User: The target is the protein translocase subunit SecB from Sphingobacteriaceae, a chaperone that helps deliver proteins for export. The binder is a 65-residue minibinder.
Target sequence: MSQTPSFQISEIFLLDSQFKREHKIDFQHPSFKNKVSIETDYNYNEENKILEITVLLNFSAGISNKKYISAKIIMVGIFNCSGDAQLSVEQFSKANGPAIMFPFLREHLASVSLKAGIKPILLPAINFIKLAAENKIKKIAPKPLK
Starting binder sequence: SIYERFEEVLKRLKEKGYEEEAEQLAILMEEFLLAIKYGAPPRIIELNRRDVEDYMDHVEEILNS

The predicted pose of the binder on its target:
Amino acid sequence: MSQTPSFQISEIFLLDSQFKREHKIDFQHPSFKNKVSIETDYNYNEENKILEITVLLNFSAGISNKKYISAKIIMVGIFNCSGDAQLSVEQFSKANGPAIMFPFLREHLASVSLKAGIKPILLPAINFIKLAAENKIKKIAPKPLK
Amino acid sequence: SIYERFEEVLKRLKEKGYEEEAEQLAILMEEFLLAIKYGAPPRIIELNRRDVEDYMDHVEEILNS
């Protein structure tokens, strides 16, 4: 009771998952490359102290004029926040929160790519603290919820 | 324990100059520790444990070759 952490995850779920591949893929093309972008955002309700963190991944693979593979994955984490805030909501939402959520996203992308009959797409481990410090994590533009 | 194994594998990676692999392993362990610290559901904690162990299995093949 007295040792309740400042943030506790209560739920993590897949909000959206889109995966497409071309019927034929030239994996041996000399210009074949992957592109990955990760965006995060958060919404904090001060009345009930519930923090929602959203992580959006965009993945594509192909050549300059043709995408052979594309994916868009949106993961949501719901956190209960306590009054013992050693980290601010903003700091947690930019680094530790996404770090807790990312392994689930990594496993999901590997699973769907495997089911698509290609070599599983394995995202590397990502240092979100470093990315937040370098200002490489983008805020997702949320739509209002009623 | 997973922690004892982690310490040993990390040490061997650094001793043999596998710095990129050591960094990857350290980040995976940090993800596991964060999941425990902030009370992630058991399925998430187990997924993180598996990621760490699988990566250690992978690099041990390199270390033992």
How does the starting design sit on the target?

Expert: It lays its second and third helices against a largely greasy patch. On helix 2, Gln24, Ile27 and Leu28 meet the target's loop at Ala125 to Asn127, Leu34 rests on the target's Ile100, and Tyr38 nestles among the target's Phe7, Phe92 and Ile100. On helix 3, Ile44 and Leu47 cover the target's Phe104, and Asn48 lies against its Pro103. Glu31 and Asp51 both form salt bridges with the target's Arg106. Everything here, structures and outcomes alike, is a model's prediction, and no experiment has tested any of it.

User: The first trial puts methionine in place of Tyr38, near the end of helix 2. Tyr38 touches the target's Phe7, Phe92 and Ile100, and its backbone hydrogen-bonds with the backbone of the target's Ile9. Does the variant retain, exceed or fall short of the reference's binding?

Expert: It is predicted to fall short, so the starting design stays the reference. The model finds no dependable placement for Met38, so its contacts can't be read. A likely reason is the loss of an aromatic ring from a pocket lined with phenylalanines.

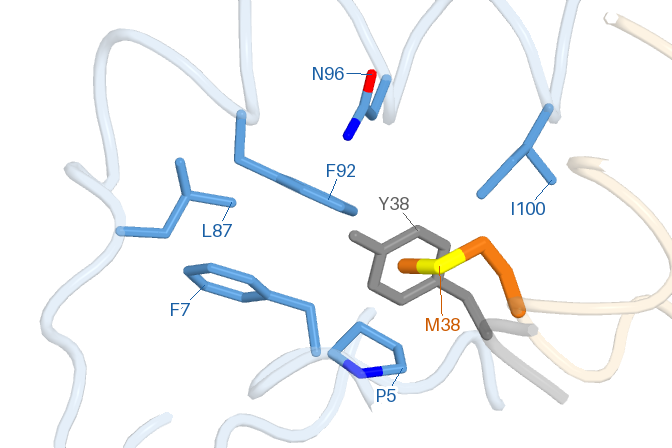
Methionine in place of Tyr38, with the old side chain in gray, the new one in orange and the target's Pro5, Phe7, Leu87, Phe92, Asn96 and Ile100 in blue. Each close-up shows one of several predicted models, with close polar atoms joined by dashes; the discussion ignores those that don't recur across predictions.

User: The next trial puts alanine in place of Asn48, on helix 3, which rests against the target's Pro103. How would you characterise the effect on binding?

Expert: Favourable, and by a large margin: binding is predicted to improve greatly, and the Ala48 design becomes the reference. Ala48 still touches Pro103, while the backbone hydrogen bond between Tyr38 and the target's Ile9 disappears from the model. Perhaps a small nonpolar residue suits the proline better than a polar amide does.

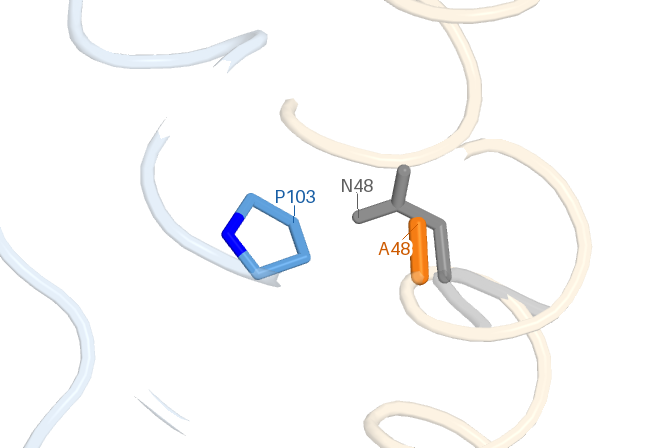
Alanine in place of Asn48, beside the target's Pro103.

User: Now three edits on helix 2 together: histidine in place of Leu34, tyrosine in place of Ala35 and glutamine in place of Tyr38. In the reference, Leu34 touches the target's Asn96, Ala35 only grazes Ile100, and Tyr38 sits among Phe7, Phe92 and Ile100. How does the trio look for binding?

Expert: Poor: binding is predicted to deteriorate badly, and the reference stays. None of the three new side chains gets a trustworthy position. Swapping nonpolar and aromatic surface for more polar groups may be part of it, but the trial can't divide the blame among the edits.

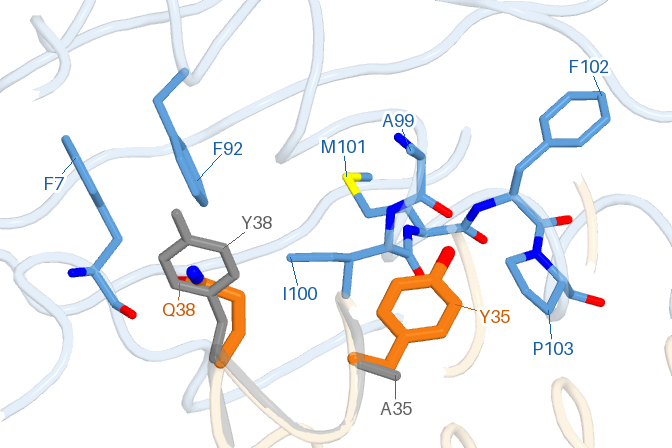
Glutamine in place of Tyr38 and tyrosine in place of Ala35, laid onto the earlier design's pose, near the target's Phe7, Phe92, Ala99, Ile100, Met101, Phe102 and Pro103.

User: Another set of three: threonine in place of Ile27 on helix 2, with leucine in place of Ile44 and aspartate in place of Glu46 on helix 3. Ile27 touches the target's Ala125 and Asn127, Ile44 touches Ile12 and Phe104, and Glu46 has no steady contact. True or false: this makes the binder a weaker binder of the target?

Expert: False; it is predicted to become a stronger binder, and all three edits carry forward into the new reference. Thr27 covers Ala125, Ile126 and Asn127, while Leu44 now reaches Ile100, Pro103 and Phe104. Asp46 still touches nothing steadily. Elsewhere, Glu23 gains a salt bridge with the target's Lys130, Leu34 regains Ile100, and Tyr38 regains its backbone bond with Ile9. Which edit deserves the credit is unresolved.

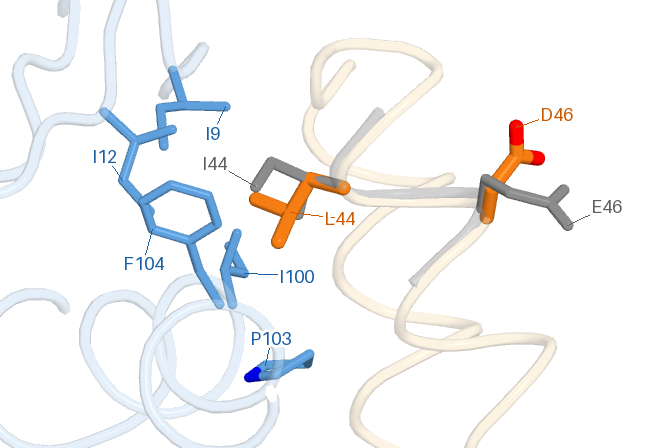
Leucine in place of Ile44 and aspartate in place of Glu46, near the target's Ile9, Ile12, Ile100, Pro103 and Phe104.

User: The next trial combines isoleucine in place of Glu31 on helix 2, methionine in place of Ala40 in the loop after it, and glutamate in place of Ala48 on helix 3. Glu31 lies against the target's Pro103 and pairs with Arg106, Ala40 only brushes Ile9 and Ile100, and Ala48 rests on Pro103. Is this a worse binder than the reference?

Expert: Yes, it is predicted to bind much worse, so the reference stands. The model gives none of the new side chains a reliable placement. Isoleucine has no charge to offer Arg106, which may contribute, but the three edits are not separated.

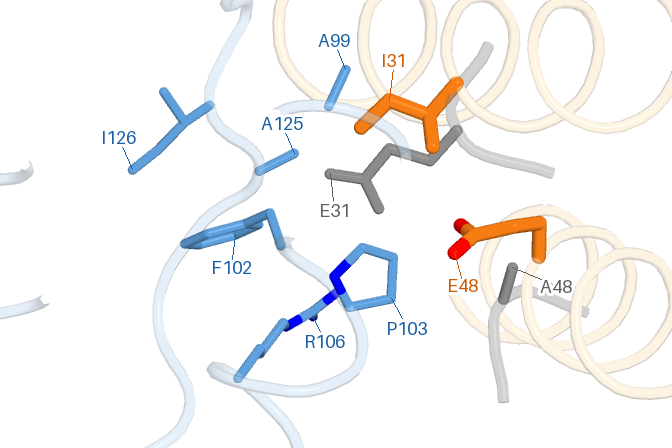
Isoleucine in place of Glu31 and glutamate in place of Ala48, near the target's Ala99, Phe102, Pro103, Arg106, Ala125 and Ile126.

User: Next, glutamate in place of Lys16, on helix 1, where the lysine has no steady contact with the target. Following this edit, how does the binder compare with the reference?

Expert: It is expected to bind comparably, and the reference is unchanged. Glu16 touches nothing steadily either. Even a reversed charge seems to matter little this far from the interface.

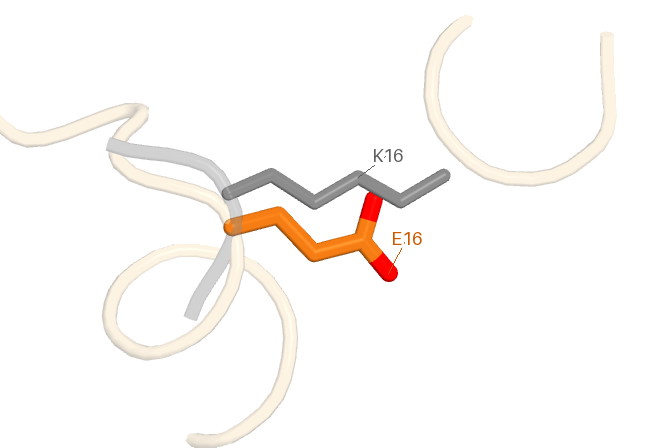
Glutamate in place of Lys16, with no target residue close enough to be drawn.

User: Lysine in place of Gln24, on helix 2. The glutamine touches the target's Ala125 and its side chain hydrogen-bonds to that residue's backbone. Does the variant retain, exceed or fall short of the reference's binding?

Expert: It falls short in the prediction, and the reference stays. Lys24 still touches Ala125, but the hydrogen bond is gone, which plausibly accounts for the loss.

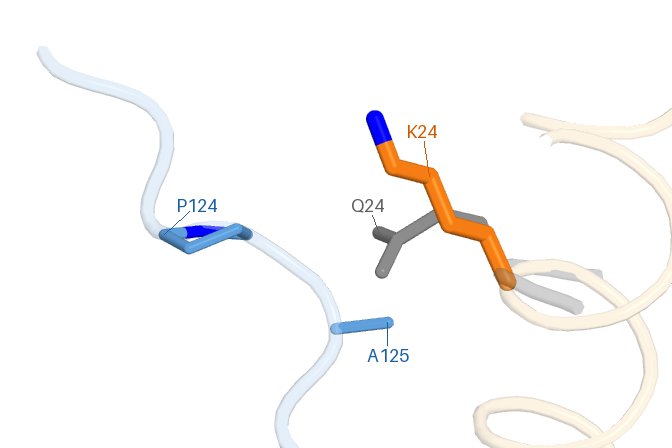
Lysine in place of Gln24, beside the target's Pro124 and Ala125.

User: Back to Tyr38, this time with isoleucine in its place. In the current reference the tyrosine touches Phe7, Phe92 and Ile100, hydrogen-bonds to Asn96, and keeps its backbone bond with Ile9. What is the effect on binding?

Expert: Strongly unfavourable: binding is predicted to suffer badly, and the reference stays. Ile38 keeps only Ile100, losing both phenylalanines and both hydrogen bonds. As with methionine, a nonpolar side chain without a ring appears to be a poor substitute.

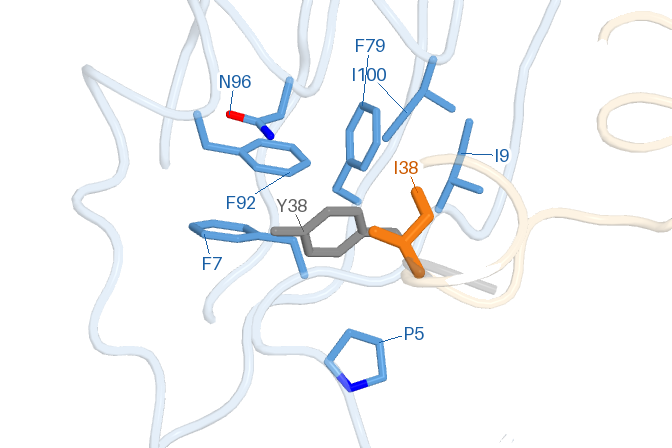
Isoleucine in place of Tyr38, near the target's Pro5, Phe7, Ile9, Phe79, Phe92, Asn96 and Ile100.

User: Tyrosine in place of Leu34, one turn earlier on helix 2. The leucine touches the target's Asn96 and Ile100. How does this look for binding?

Expert: Poor; binding is predicted to deteriorate, and the reference holds. Yet Tyr34 touches more, adding Ala99 and Ile129, and Arg43 gains Phe104. The hydrogen bond from Tyr38 to Asn96 is lost. The larger ring may disturb its surroundings, but the contacts alone don't settle it.

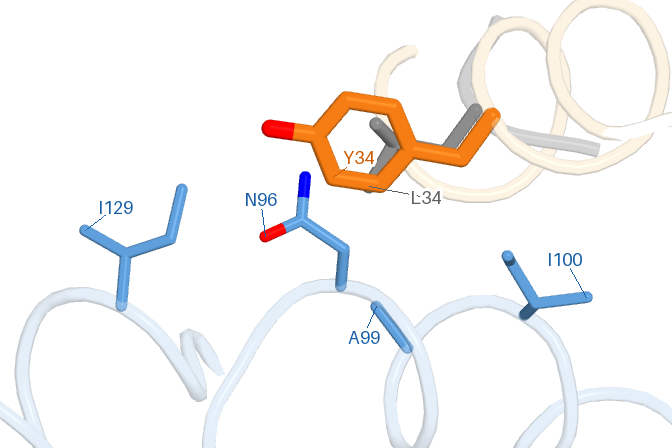
Tyrosine in place of Leu34, near the target's Asn96, Ala99, Ile100 and Ile129.

User: Valine in place of Glu23, on helix 2, where the glutamate forms a salt bridge with the target's Lys130. True or false: it makes the binder a weaker binder of the target?

Expert: True, the prediction has it becoming weaker, so the reference stays. Val23 makes no steady contact. An uncharged side chain can't pair with the lysine, which is the likely cost.

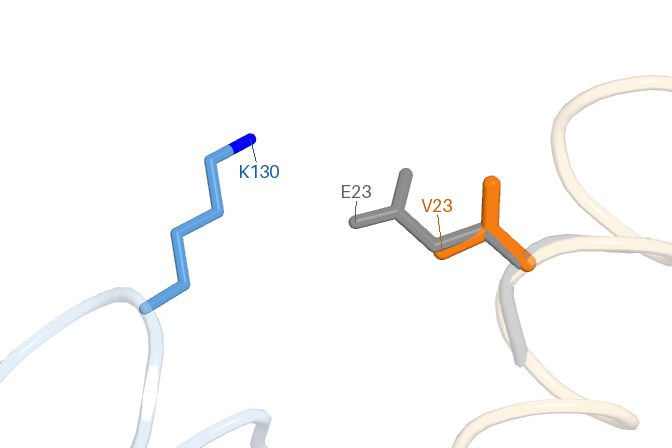
Valine in place of Glu23, near the target's Lys130.

User: Arginine in place of Lys37, on helix 2, where the lysine barely reaches the target's Pro5. Is this a worse binder than the reference?

Expert: No, it is predicted to bind about the same, and the reference is kept. Arg37 also makes only a glancing contact with Pro5. Glu20 gains a salt bridge with the target's Lys143, with no visible benefit overall. The edit preserves the positive charge, so a small effect is unsurprising.

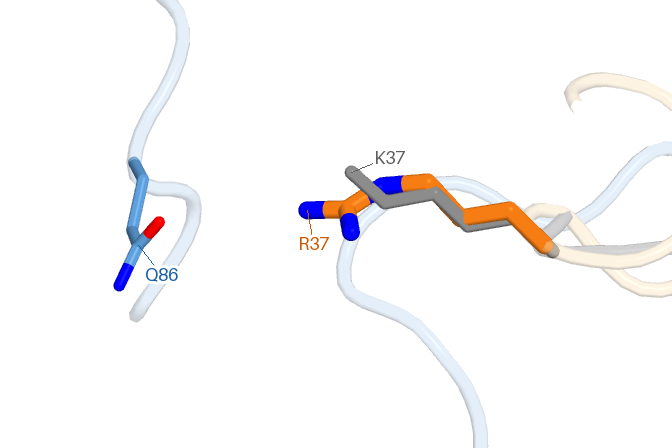
Arginine in place of Lys37, near the target's Gln86.

User: Leucine in place of Thr27, the helix 2 residue that covers the target's Ala125, Ile126 and Asn127. Following this edit, how does the binder compare with the reference?

Expert: It is predicted to bind better and becomes the new reference. Leu27 touches the same three residues, and Gln24 gains Pro124. The model drops Glu23's salt bridge with Lys130 and Tyr38's hydrogen bonds with Ile9 and Asn96, so those don't appear indispensable. A more nonpolar side chain probably suits this contact better than threonine.

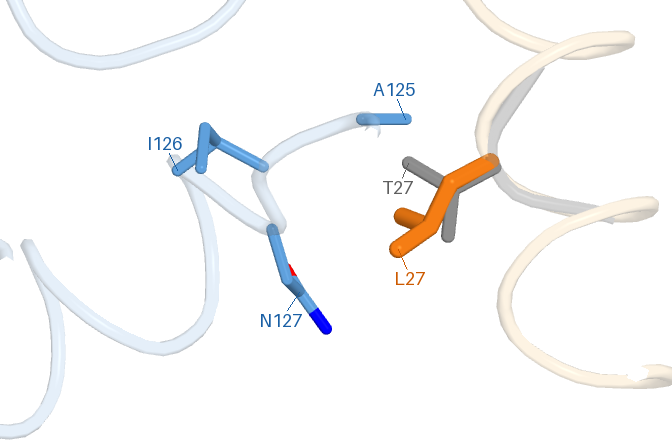
Leucine in place of Thr27, near the target's Ala125, Ile126 and Asn127.

User: Phenylalanine in place of Tyr38, which now touches Phe7, Phe92 and Ile100 without a hydrogen bond. Does the variant retain, exceed or fall short of the reference's binding?

Expert: It retains it, by the prediction, and the reference stays. Phe38 touches the same three residues. The ring seems to be what counts here, with the hydroxyl adding little.

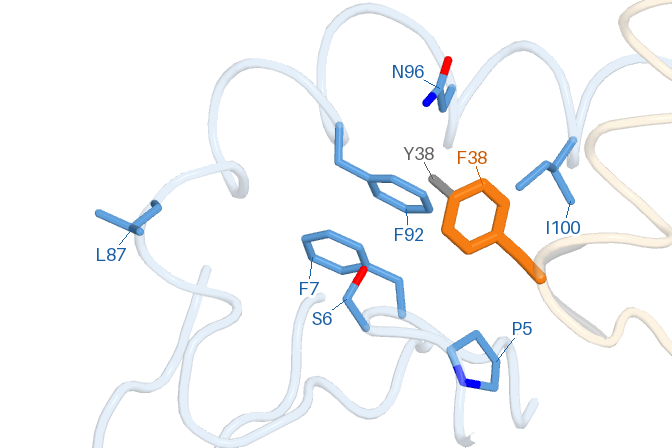
Phenylalanine in place of Tyr38, near the target's Pro5, Ser6, Phe7, Leu87, Phe92, Asn96 and Ile100.

User: Isoleucine in place of Leu27, which covers Ala125, Ile126 and Asn127. How would you characterise the effect?

Expert: Unfavourable: binding is predicted to suffer, and leucine stays in the reference. Ile27 keeps all three contacts, though Gln24 loses Pro124. Both side chains are nonpolar and equal in size, so the difference may lie in their branching.

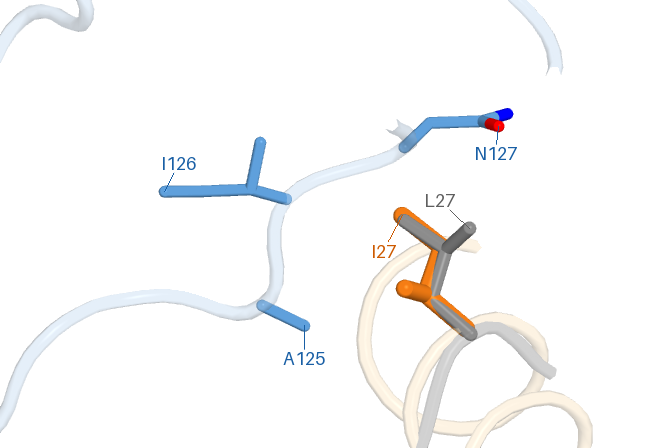
Isoleucine in place of Leu27, near the target's Ala125, Ile126 and Asn127.

User: Aspartate in place of Asn64, at the far end of helix 3, with no steady target contact. How does it look for binding?

Expert: Unremarkable, with predicted binding unchanged and the reference kept. Asp64 has no steady contact either, which fits the absence of an effect.

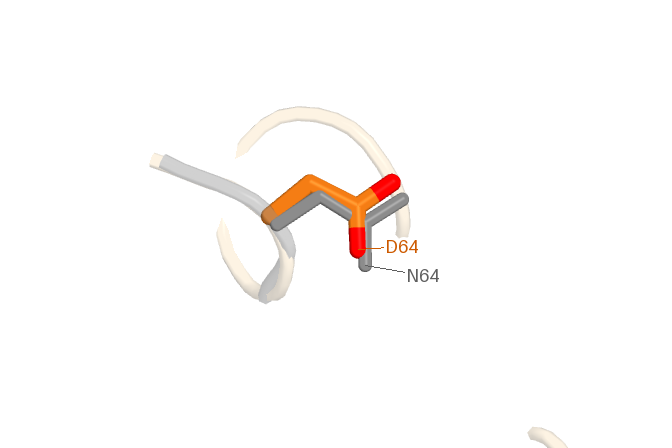
Aspartate in place of Asn64, with no target residue close enough to be drawn.

User: Glutamate in place of Asp51, on helix 3, where the aspartate forms a salt bridge with the target's Arg106. True or false: it makes the binder a weaker binder of the target?

Expert: True, it is predicted to become weaker, and the reference stands. Glu51 keeps the salt bridge and touches Arg106 more fully, but Leu47 loses Phe104 and Ala48 loses Pro103. The longer acid may fit less well beside those nonpolar contacts.

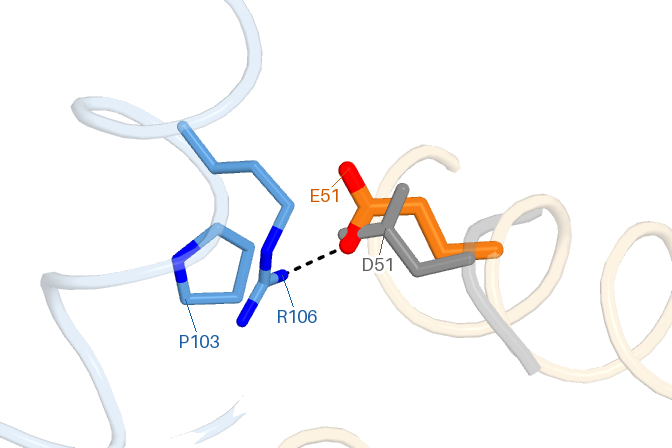
Glutamate in place of Asp51, near the target's Pro103 and Arg106.

User: Which design comes out best overall?

Expert: The reference with Leu27, Leu44, Asp46 and Ala48, which is predicted to bind far better than the starting design.
Final binder sequence: SIYERFEEVLKRLKEKGYEEEAEQLALLMEEFLLAIKYGAPPRLIDLARRDVEDYMDHVEEILNS

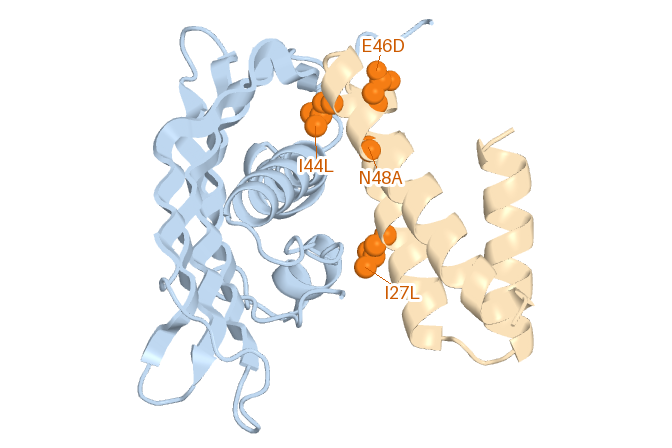
The whole final complex, with the target in pale blue, the binder in pale orange and the side chains that differ from the start as orange spheres.

User: What does this target want from a binder?

Expert: The predictions favor a mostly nonpolar face on helices 2 and 3, with a few well-placed polar groups. Position 38 wants an aromatic ring among Phe7, Phe92 and Ile100: tyrosine and phenylalanine do equally well, while methionine and isoleucine lose ground. Position 27 favors leucine over both threonine and isoleucine against the Ala125 to Asn127 loop, and position 34 favors leucine over tyrosine. At position 48, small alanine beats asparagine beside Pro103. Leu44 covers Ile100 and Phe104 in the final model, but it arrived with other edits, so its own value is unproven.

Among the polar positions, Gln24 is worth keeping for its hydrogen bond to the backbone of Ala125, and Asp51 for its pairing with Arg106, where the longer glutamate does worse. Glu31 also pairs with Arg106, though its replacement was only tried alongside other edits. Glu23 is better than valine, even if its salt bridge comes and goes. What to avoid is a ringless side chain at 38, extra bulk at 34, and the assumption that more contacts mean better binding. Edits at positions 16 and 64, away from the interface, are predicted to change little.